# Designing a minibinder against primosomal protein N'

The target is primosomal protein N' (replication factor Y), a superfamily II helicase from Enterobacterales.

Target sequence, possibly a single domain of the protein: MQDTCPQCQQALTWQDGRWECPVCQQAYRREALCPQCQHPLQVLQACGAVDYFCQQGHGLISKKQVHFRYIPC

Starting minibinder: SNHVFSKKEIKKKIKLIKSVLRWLKKQVKKYKLKKLKKDYKLAKSQLKKLKKESSRKKATRLIKNTIMIILAMFRIIKNQ

Predicted starting complex, target first:
Amino acid sequence: MQDTCPQCQQALTWQDGRWECPVCQQAYRREALCPQCQHPLQVLQACGAVDYFCQQGHGLISKKQVHFRYIPC
Amino acid sequence: SNHVFSKKEIKKKIKLIKSVLRWLKKQVKKYKLKKLKKDYKLAKSQLKKLKKESSRKKATRLIKNTIMIILAMFRIIKNQ
């Protein structure tokens, strides 16, 4: 399950460049973490394609394997 | 997007591209695929041009092109 509120588990909505919980009224930014080392992944994007890269040596990480974290903002 | 990167952003992108290409060099050696090697050489050439480029607009275009080559290489690797 991705894109759920870390506080109340309700589905987050994408609004105005950020994730929001409609119940908590809390905005979040999404951080992509390496499943092997938990360090932030670099996002490479062009022409609608996006990939995730671990600079700590784990290389290309598939989106399905990325650990997403939602951080209050 | 038609956004032109700042000098600070360009330096960050160069560092990222260098890191990705170091990893990709290992994949070229691992898989020994002619197309992957060709794309790697092209991306390295683009990075060389990028490091010498003083125009932010031209550097932005070089960064986007280099990333497109890298993403194509990722597709090849994913299919292995």
């Amino acid at each position: 399950m991705q894109d759920t509120c870390p506080q109340c588990q309700q589905a987050l909505t994408w609004q105005d460049g950020r994730w929001e919980c409609p119940v908590c009224q809390q905005a979040y930014r999404r951080e992509a973490l390496c499943p092997q080392c938990q360090h932030p992944l670099q996002v490479l994007q062009a022409c609608g394609a996006v990939d995730y890269f671990c600079q700590q040596g784990h290389g290309l990480i598939s989106k399905k394997q990325v650990h997403f974290r939602y951080i209050p903002c | 997007s038609n956004h032109v990167f700042s000098k600070k952003e360009i330096k960050k992108k160069i560092k990222l591209i260098k890191s990705v290409l170091r990893w990709l060099k290992k994949q070229v050696k691992k898989y020994k695929l002619k197309k992957l090697k060709k794309d790697y050489k092209l991306a390295k050439s683009q990075l060389k041009k990028l490091k010498k480029e003083s125009s932010r607009k031209k550097a932005t275009r070089l960064i986007k092109n280099t990333i497109m080559i890298i993403l194509a290489m990722f597709r090849i690797i994913k299919n292995q």

All structures and binding outcomes described here are computed predictions rather than measurements.

## Binder helices 1 and 3 against target Gln42, Phe53 and Asp51

Trial 1 applies L16I/S19T/L71M to the starting design, and the modelled interface deteriorates sharply. In the starting binder, Leu16 of helix 1 rests against target Gln42, while Ser19 only grazes target Phe53 and Gln55. On helix 3, binder Leu71 lies across target Leu44, Gln45, Ala46, Ala49 and Asp51. The variant cannot be placed reliably on the target, so there are no new contacts to compare, and no single mutation can be blamed.

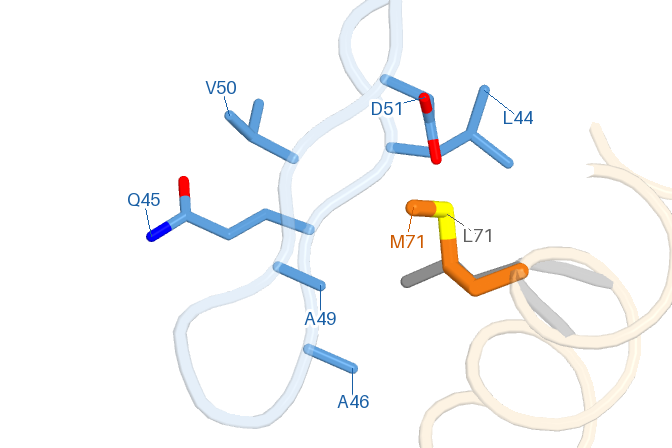
L71M overlaid on the earlier pose near target Leu44, Ala46, Ala49 and Asp51, with the old side chain gray, the new one orange and target residues blue. Throughout, dashed lines are the polar contacts of just the one model drawn; only those that persist from model to model count as bonds in the text.

Trial 2 makes S19Q alone, and predicted affinity is much lower. Serine's light touch on target Phe53 and Gln55 gives way to an uncertain binding position. The longer glutamine may not fit here: a residue that makes little contact can still matter by being small.

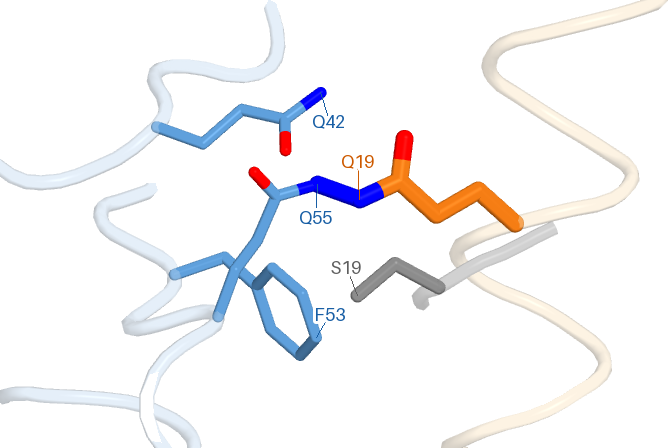
S19Q beside target Gln42, Phe53 and Gln55.

With S19V/I69T/R75E in trial 3, the modelled interface deteriorates badly. Binder Arg75 forms a salt bridge with target Asp51, whereas glutamate makes no lasting contact and would be expected to repel that aspartate. Binder Val19 finds no stable partner, and position 69 has none before or after. The binder shifts: its Phe74 gains target Phe53, but its Trp23, Ile67 and Leu71 lose target Leu60, Leu44 and Gln45, respectively. Charge reversal is a plausible cause, though it is not isolated.

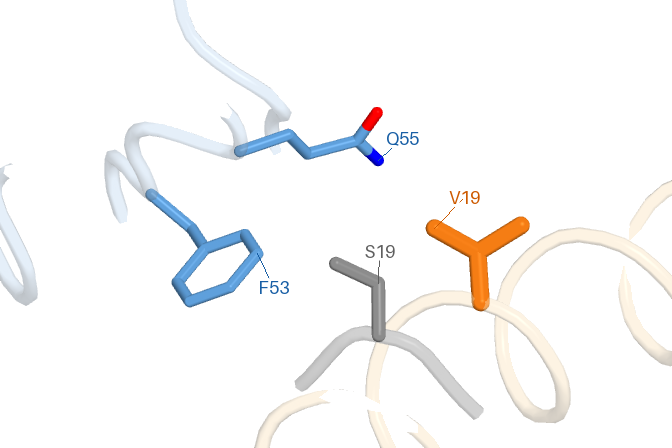
S19V with target Phe53 and Gln55.

Trial 4, L16Y, gives far lower predicted affinity. Leucine sits against target Gln42, but with tyrosine no dependable arrangement emerges. A large, rigid ring may be hard to accommodate where a compact aliphatic side chain fits.

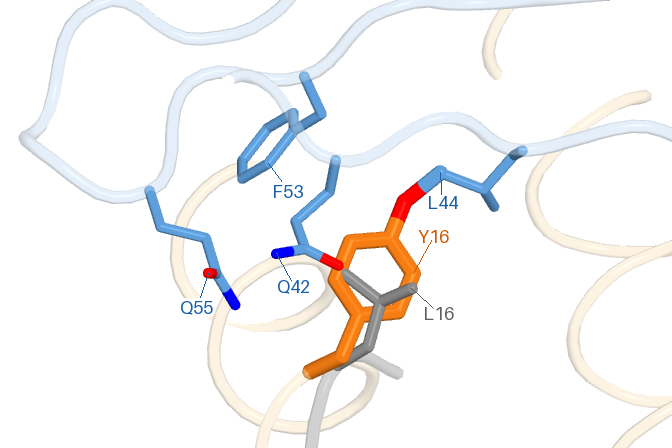
L16Y near target Gln42, Leu44, Phe53 and Gln55.

In trial 5, S19A/A72M/K78E makes the modelled interface deteriorate greatly. Binder Lys78 originally pairs its charge with target Asp51 and leans on target Leu60, while binder Ala72 has no consistent contact. The variant's placement is unresolved. Once again a negative charge replaces a positive partner of Asp51, which may be unfavorable, but the other mutations could also contribute.

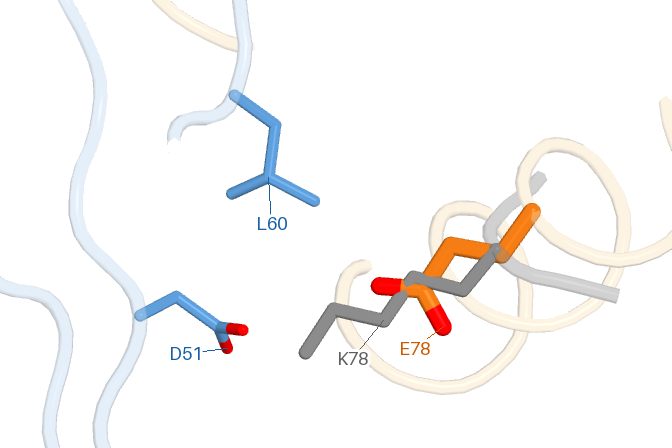
K78E with target Asp51 and Leu60.

Trial 6 tests S19V by itself, and predicted affinity is far lower. Where serine brushes target Phe53 and Gln55, valine leaves the binder without a convincing docked position. Valine branches close to the backbone and lacks a hydroxyl, so either shape or polarity could matter. This mutation alone is enough for a large loss, which means trial 3 says little about R75E itself.

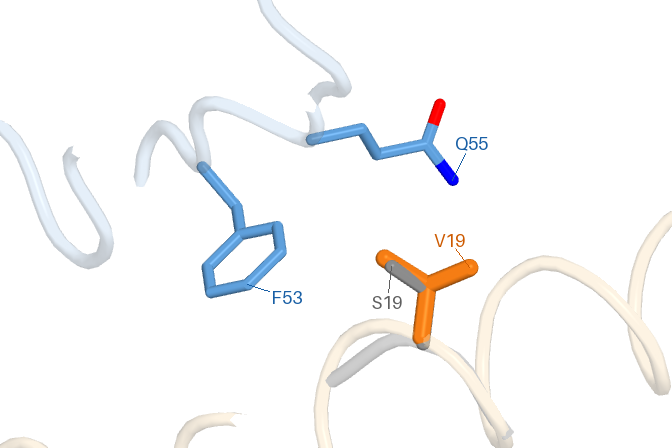
S19V overlaid on the earlier pose beside target Phe53 and Gln55.

Trial 7 introduces L16N/F74H/K78W, and the modelled interface improves. Binder Asn16 stays against target Gln42 and adds a hydrogen bond to it. Binder Phe74 simply lay against target Asp51 and Leu60. Histidine keeps those contacts, hydrogen bonds to Asp51 and the backbone of Leu60, and reaches target Ile61 and Ser62. Its ring nitrogens can satisfy polar groups as a phenyl ring cannot, which probably suits this site. Binder Trp78 gives up lysine's salt bridge and Leu60 contact, and only skims target Gln65.

Elsewhere, binder Val20 and Leu24 gain target Leu60, and binder Ile67 gains target Gln45, while binder Leu71 withdraws from target Leu44, Gln45 and Ala46. His74 is an appealing explanation, but the result belongs to the whole set. This variant replaces the starting design as the running best.

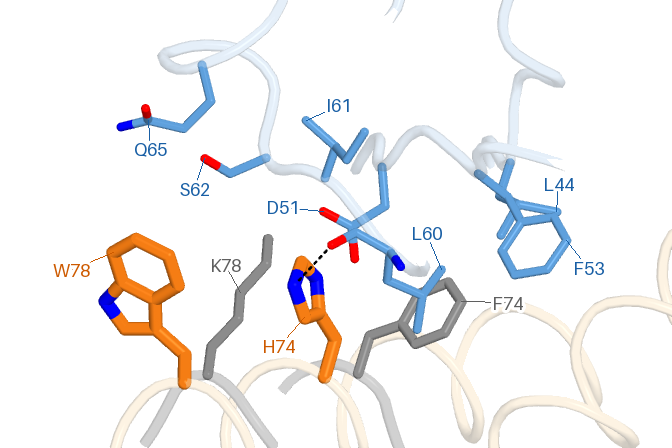
F74H/K78W among target Asp51, Leu60, Ile61, Ser62 and Gln65.

## The hydrophobic surface of target Leu44, Phe53 and Leu60

Trial 8 adds V20F to the running best, and predicted affinity is much lower. Binder Val20 nestles among target Leu44, Phe53 and Leu60, whereas the phenylalanine variant has no trustworthy placement. Both side chains are hydrophobic, so size or shape is the likelier problem.

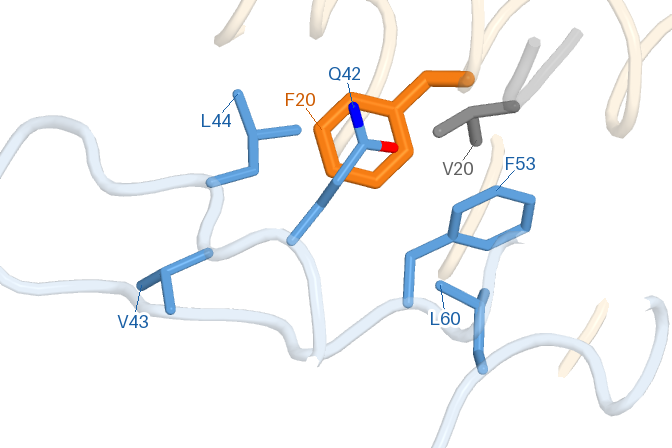
V20F facing target Leu44, Phe53 and Leu60.

V20W follows in trial 9, and the modelled interface deteriorates severely. Valine's contacts with the same hydrophobic surface are replaced by no well-defined complex. Taken together, the two aromatic substitutions suggest that helix 1 lies too close to the target here to admit a ring.

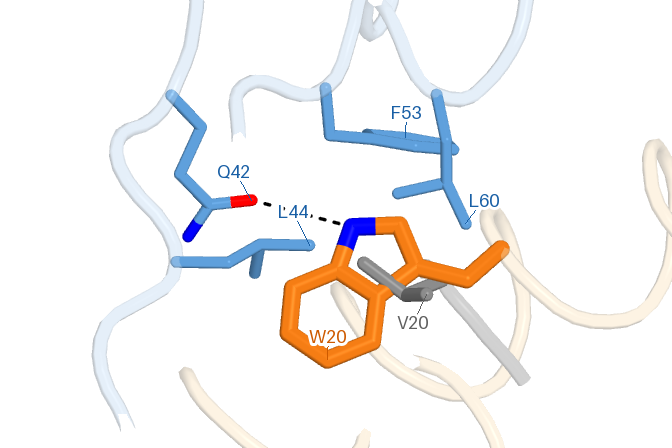
V20W near target Gln42, Leu44, Phe53 and Leu60.

Trial 10 combines N16S/I67S/H74W, with far lower predicted affinity. It replaces the binder asparagine bonded to target Gln42, the isoleucine covering target Leu44, Gln45 and Ala46, and the histidine bridging target Asp51 and Leu60. Serine offers little surface to bury, and tryptophan is unlikely to reproduce histidine's bonding geometry. Because the variant's position is uncertain and the mutations come together, these remain possibilities.

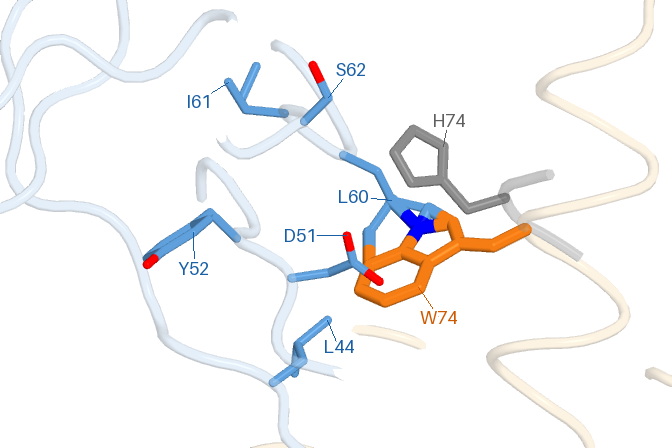
H74W beside target Asp51, Leu60, Ile61 and Ser62.

Under W23H/M68F/W78T in trial 11, the modelled interface deteriorates markedly. Binder Trp23 spans target Phe53, Gly59 and Leu60, but the smaller histidine misses Leu60. Binder Met68 lies against target Ala46 and Cys47, whereas phenylalanine just brushes Ala46. Binder Thr78 loses the faint contact with target Gln65, and binder Ile70 leaves target Leu60. Thinner packing at several sites may explain the loss.

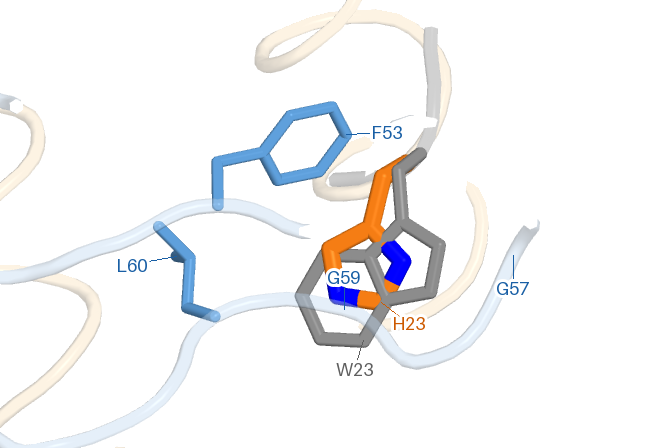
W23H with target Phe53, Gly57, Gly59 and Leu60.

## The target strands from Gln42 to Asp51

Trial 12 makes N16L/L71Q/H74F, and predicted affinity is much lower. Binder Leu16 still meets target Gln42, without the hydrogen bond. Binder Gln71 trades leucine's packing on target Ala49 and Asp51 for hydrogen bonds to Asp51 and the backbones of target Leu44 and Ala49. Binder Phe74 lacks histidine's hydrogen bonds and its reach to target Ile61 and Ser62.

Although binder Trp78 gains target Ser62, binder Val20 and Leu24 lose target Leu60, and binder Ile67 loses target Gln45. New hydrogen bonds do not guarantee a net gain, perhaps because polar groups must shed water to form them and packing can suffer elsewhere.

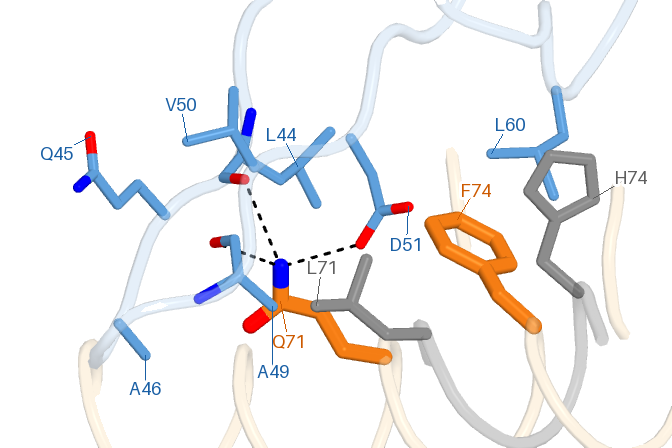
L71Q/H74F near target Leu44, Ala49, Asp51 and Leu60.

The single mutation I67Y in trial 13 makes the modelled interface deteriorate steeply. Tyrosine retains target Leu44 and Gln45 but loses Ala46, and binder Val20 also parts from target Leu44. The larger ring may disturb the way both binder helices share that leucine.

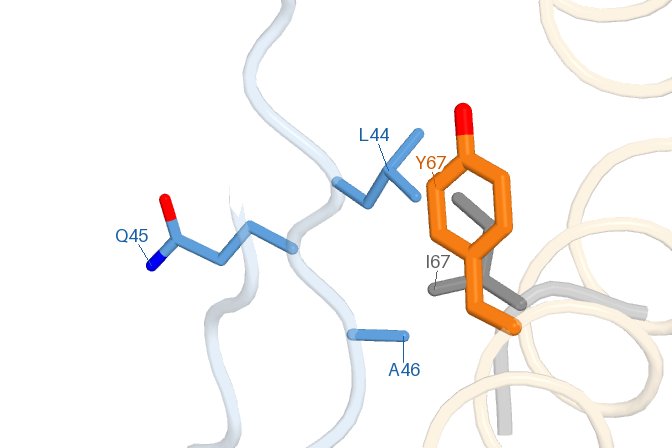
I67Y against target Leu44, Gln45 and Ala46.

Trial 14 makes N16L alone, and predicted affinity is higher. The restored leucine gives up the hydrogen bond to target Gln42 but stays against it and also reaches target Leu44. Binder Ser19 now settles onto target Phe53. Hydrophobic packing of moderate bulk appears more valuable here than the polar bond.

This variant becomes the running best, carrying only F74H/K78W relative to the start. It also clarifies earlier results: the gain in trial 7 apparently comes despite L16N, and the loss in trial 12 points to L71Q, H74F or both.

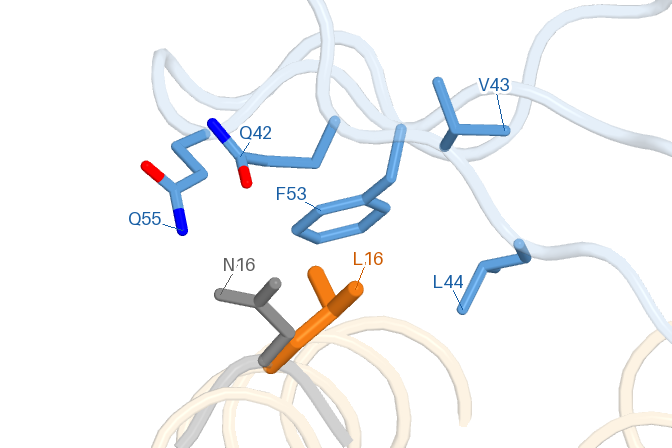
N16L beside target Gln42, Leu44 and Phe53.

## Around target Asp51 and the Leu60 loop

With H74R in trial 15, the modelled interface deteriorates. Arginine remains against target Asp51 and Leu60 and forms a salt bridge with the aspartate. However, it loses histidine's bond to the Leu60 backbone and the contacts with target Ile61 and Ser62. Binder Val20, Leu24 and Ile70 all separate from target Leu60. A compact fit against this loop seems to matter more than complementary charge.

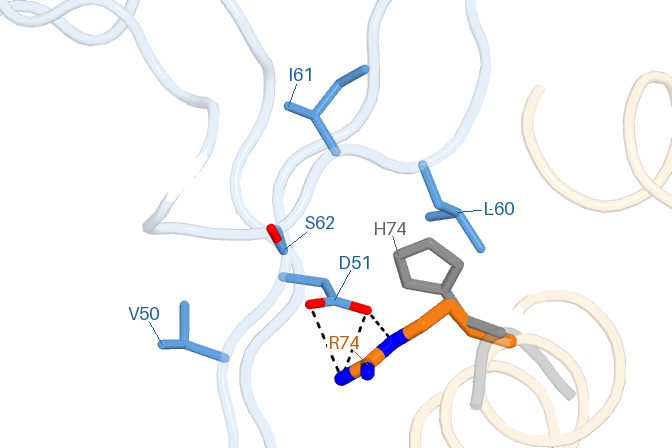
H74R with target Asp51, Leu60, Ile61 and Ser62.

Trial 16, S19T/L71Q/H74F, yields far lower predicted affinity. In the running best, binder Ser19 meets target Phe53, binder Leu71 meets target Ala49 and Asp51, and binder His74 bonds to Asp51 and the target loop. The variant has no reliable bound arrangement. It shares L71Q/H74F with trial 12, adding suspicion to that pair, although threonine branches like valine and may also fit poorly at position 19.

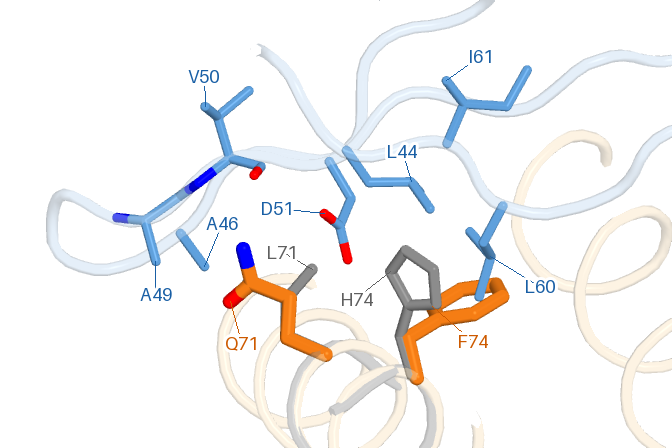
L71Q/H74F overlaid on the earlier pose near target Leu44, Ala49, Asp51 and Leu60.

In trial 17 the mutations are V20G/H74F/R75P, and the modelled interface deteriorates drastically. They remove binder Val20's hydrophobic side chain, His74's hydrogen-bonding groups and the charge that Arg75 offers target Asp51. Glycine and proline also tend to destabilize helices. The binder cannot be positioned with any certainty, and any of these changes could be responsible.

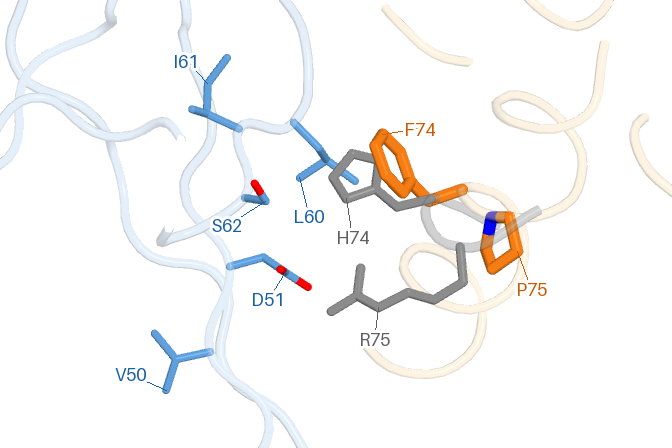
H74F/R75P beside target Asp51, Leu60, Ile61 and Ser62.

Trial 18 makes I70S, and predicted affinity is essentially unchanged. Binder Ile70 rests on target Leu60, which serine scarcely reaches, while binder Lys64 gains contact with target Ala46. Either the isoleucine contributes little or the new contact offsets its loss. The mutation is not carried forward.

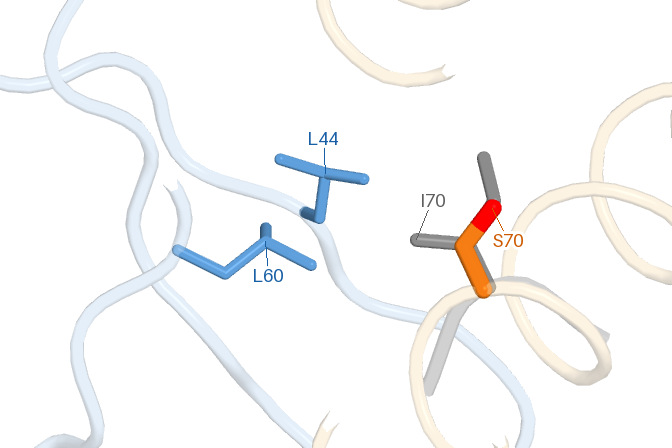
I70S near target Leu44 and Leu60.

## The interface as a whole

The overall best is the design from trial 14, the starting sequence with F74H/K78W. Its predicted affinity is much higher than that of the start, and its interface is modelled with confidence.

Final sequence: SNHVFSKKEIKKKIKLIKSVLRWLKKQVKKYKLKKLKKDYKLAKSQLKKLKKESSRKKATRLIKNTIMIILAMHRIIWNQ

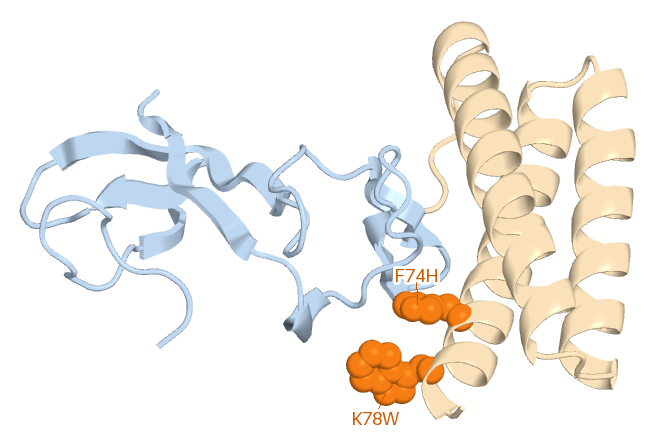
The whole final complex, with the target pale blue, the binder pale orange and the side chains changed by F74H/K78W as orange spheres.

The predictions favor a binder whose helices 1 and 3 together cover target Leu44, Phe53 and Leu60. On binder helix 1, that means an aliphatic Leu16, a small Ser19 and a compact, hydrophobic Val20, supported by the broad ring of Trp23 and by Leu24. On helix 3, the nonpolar Ile67, Met68 and Leu71 follow the target from Leu44 to Asp51, while position 70 tolerates serine. The evidence for binder Trp23, Met68 and Leu71 comes only from contacts and combined mutations, and that for Leu24 from contacts alone.

At the polar end, the predictions favor binder His74, whose small ring bonds to both target Asp51 and the Leu60 backbone, with binder Arg75 supplying a salt bridge to Asp51. Binder Trp78 rests against target Gln65 in the final model, though its share of the gain is not separated from that of His74.

The predictions disfavor aromatic bulk at binder positions 16, 20 and 67, glutamine or valine at 19, and arginine in place of His74. Acidic residues near target Asp51 and helix-breaking residues also look unwise, on less direct evidence. An added hydrogen bond or salt bridge seems most likely to help when the surrounding hydrophobic packing is preserved.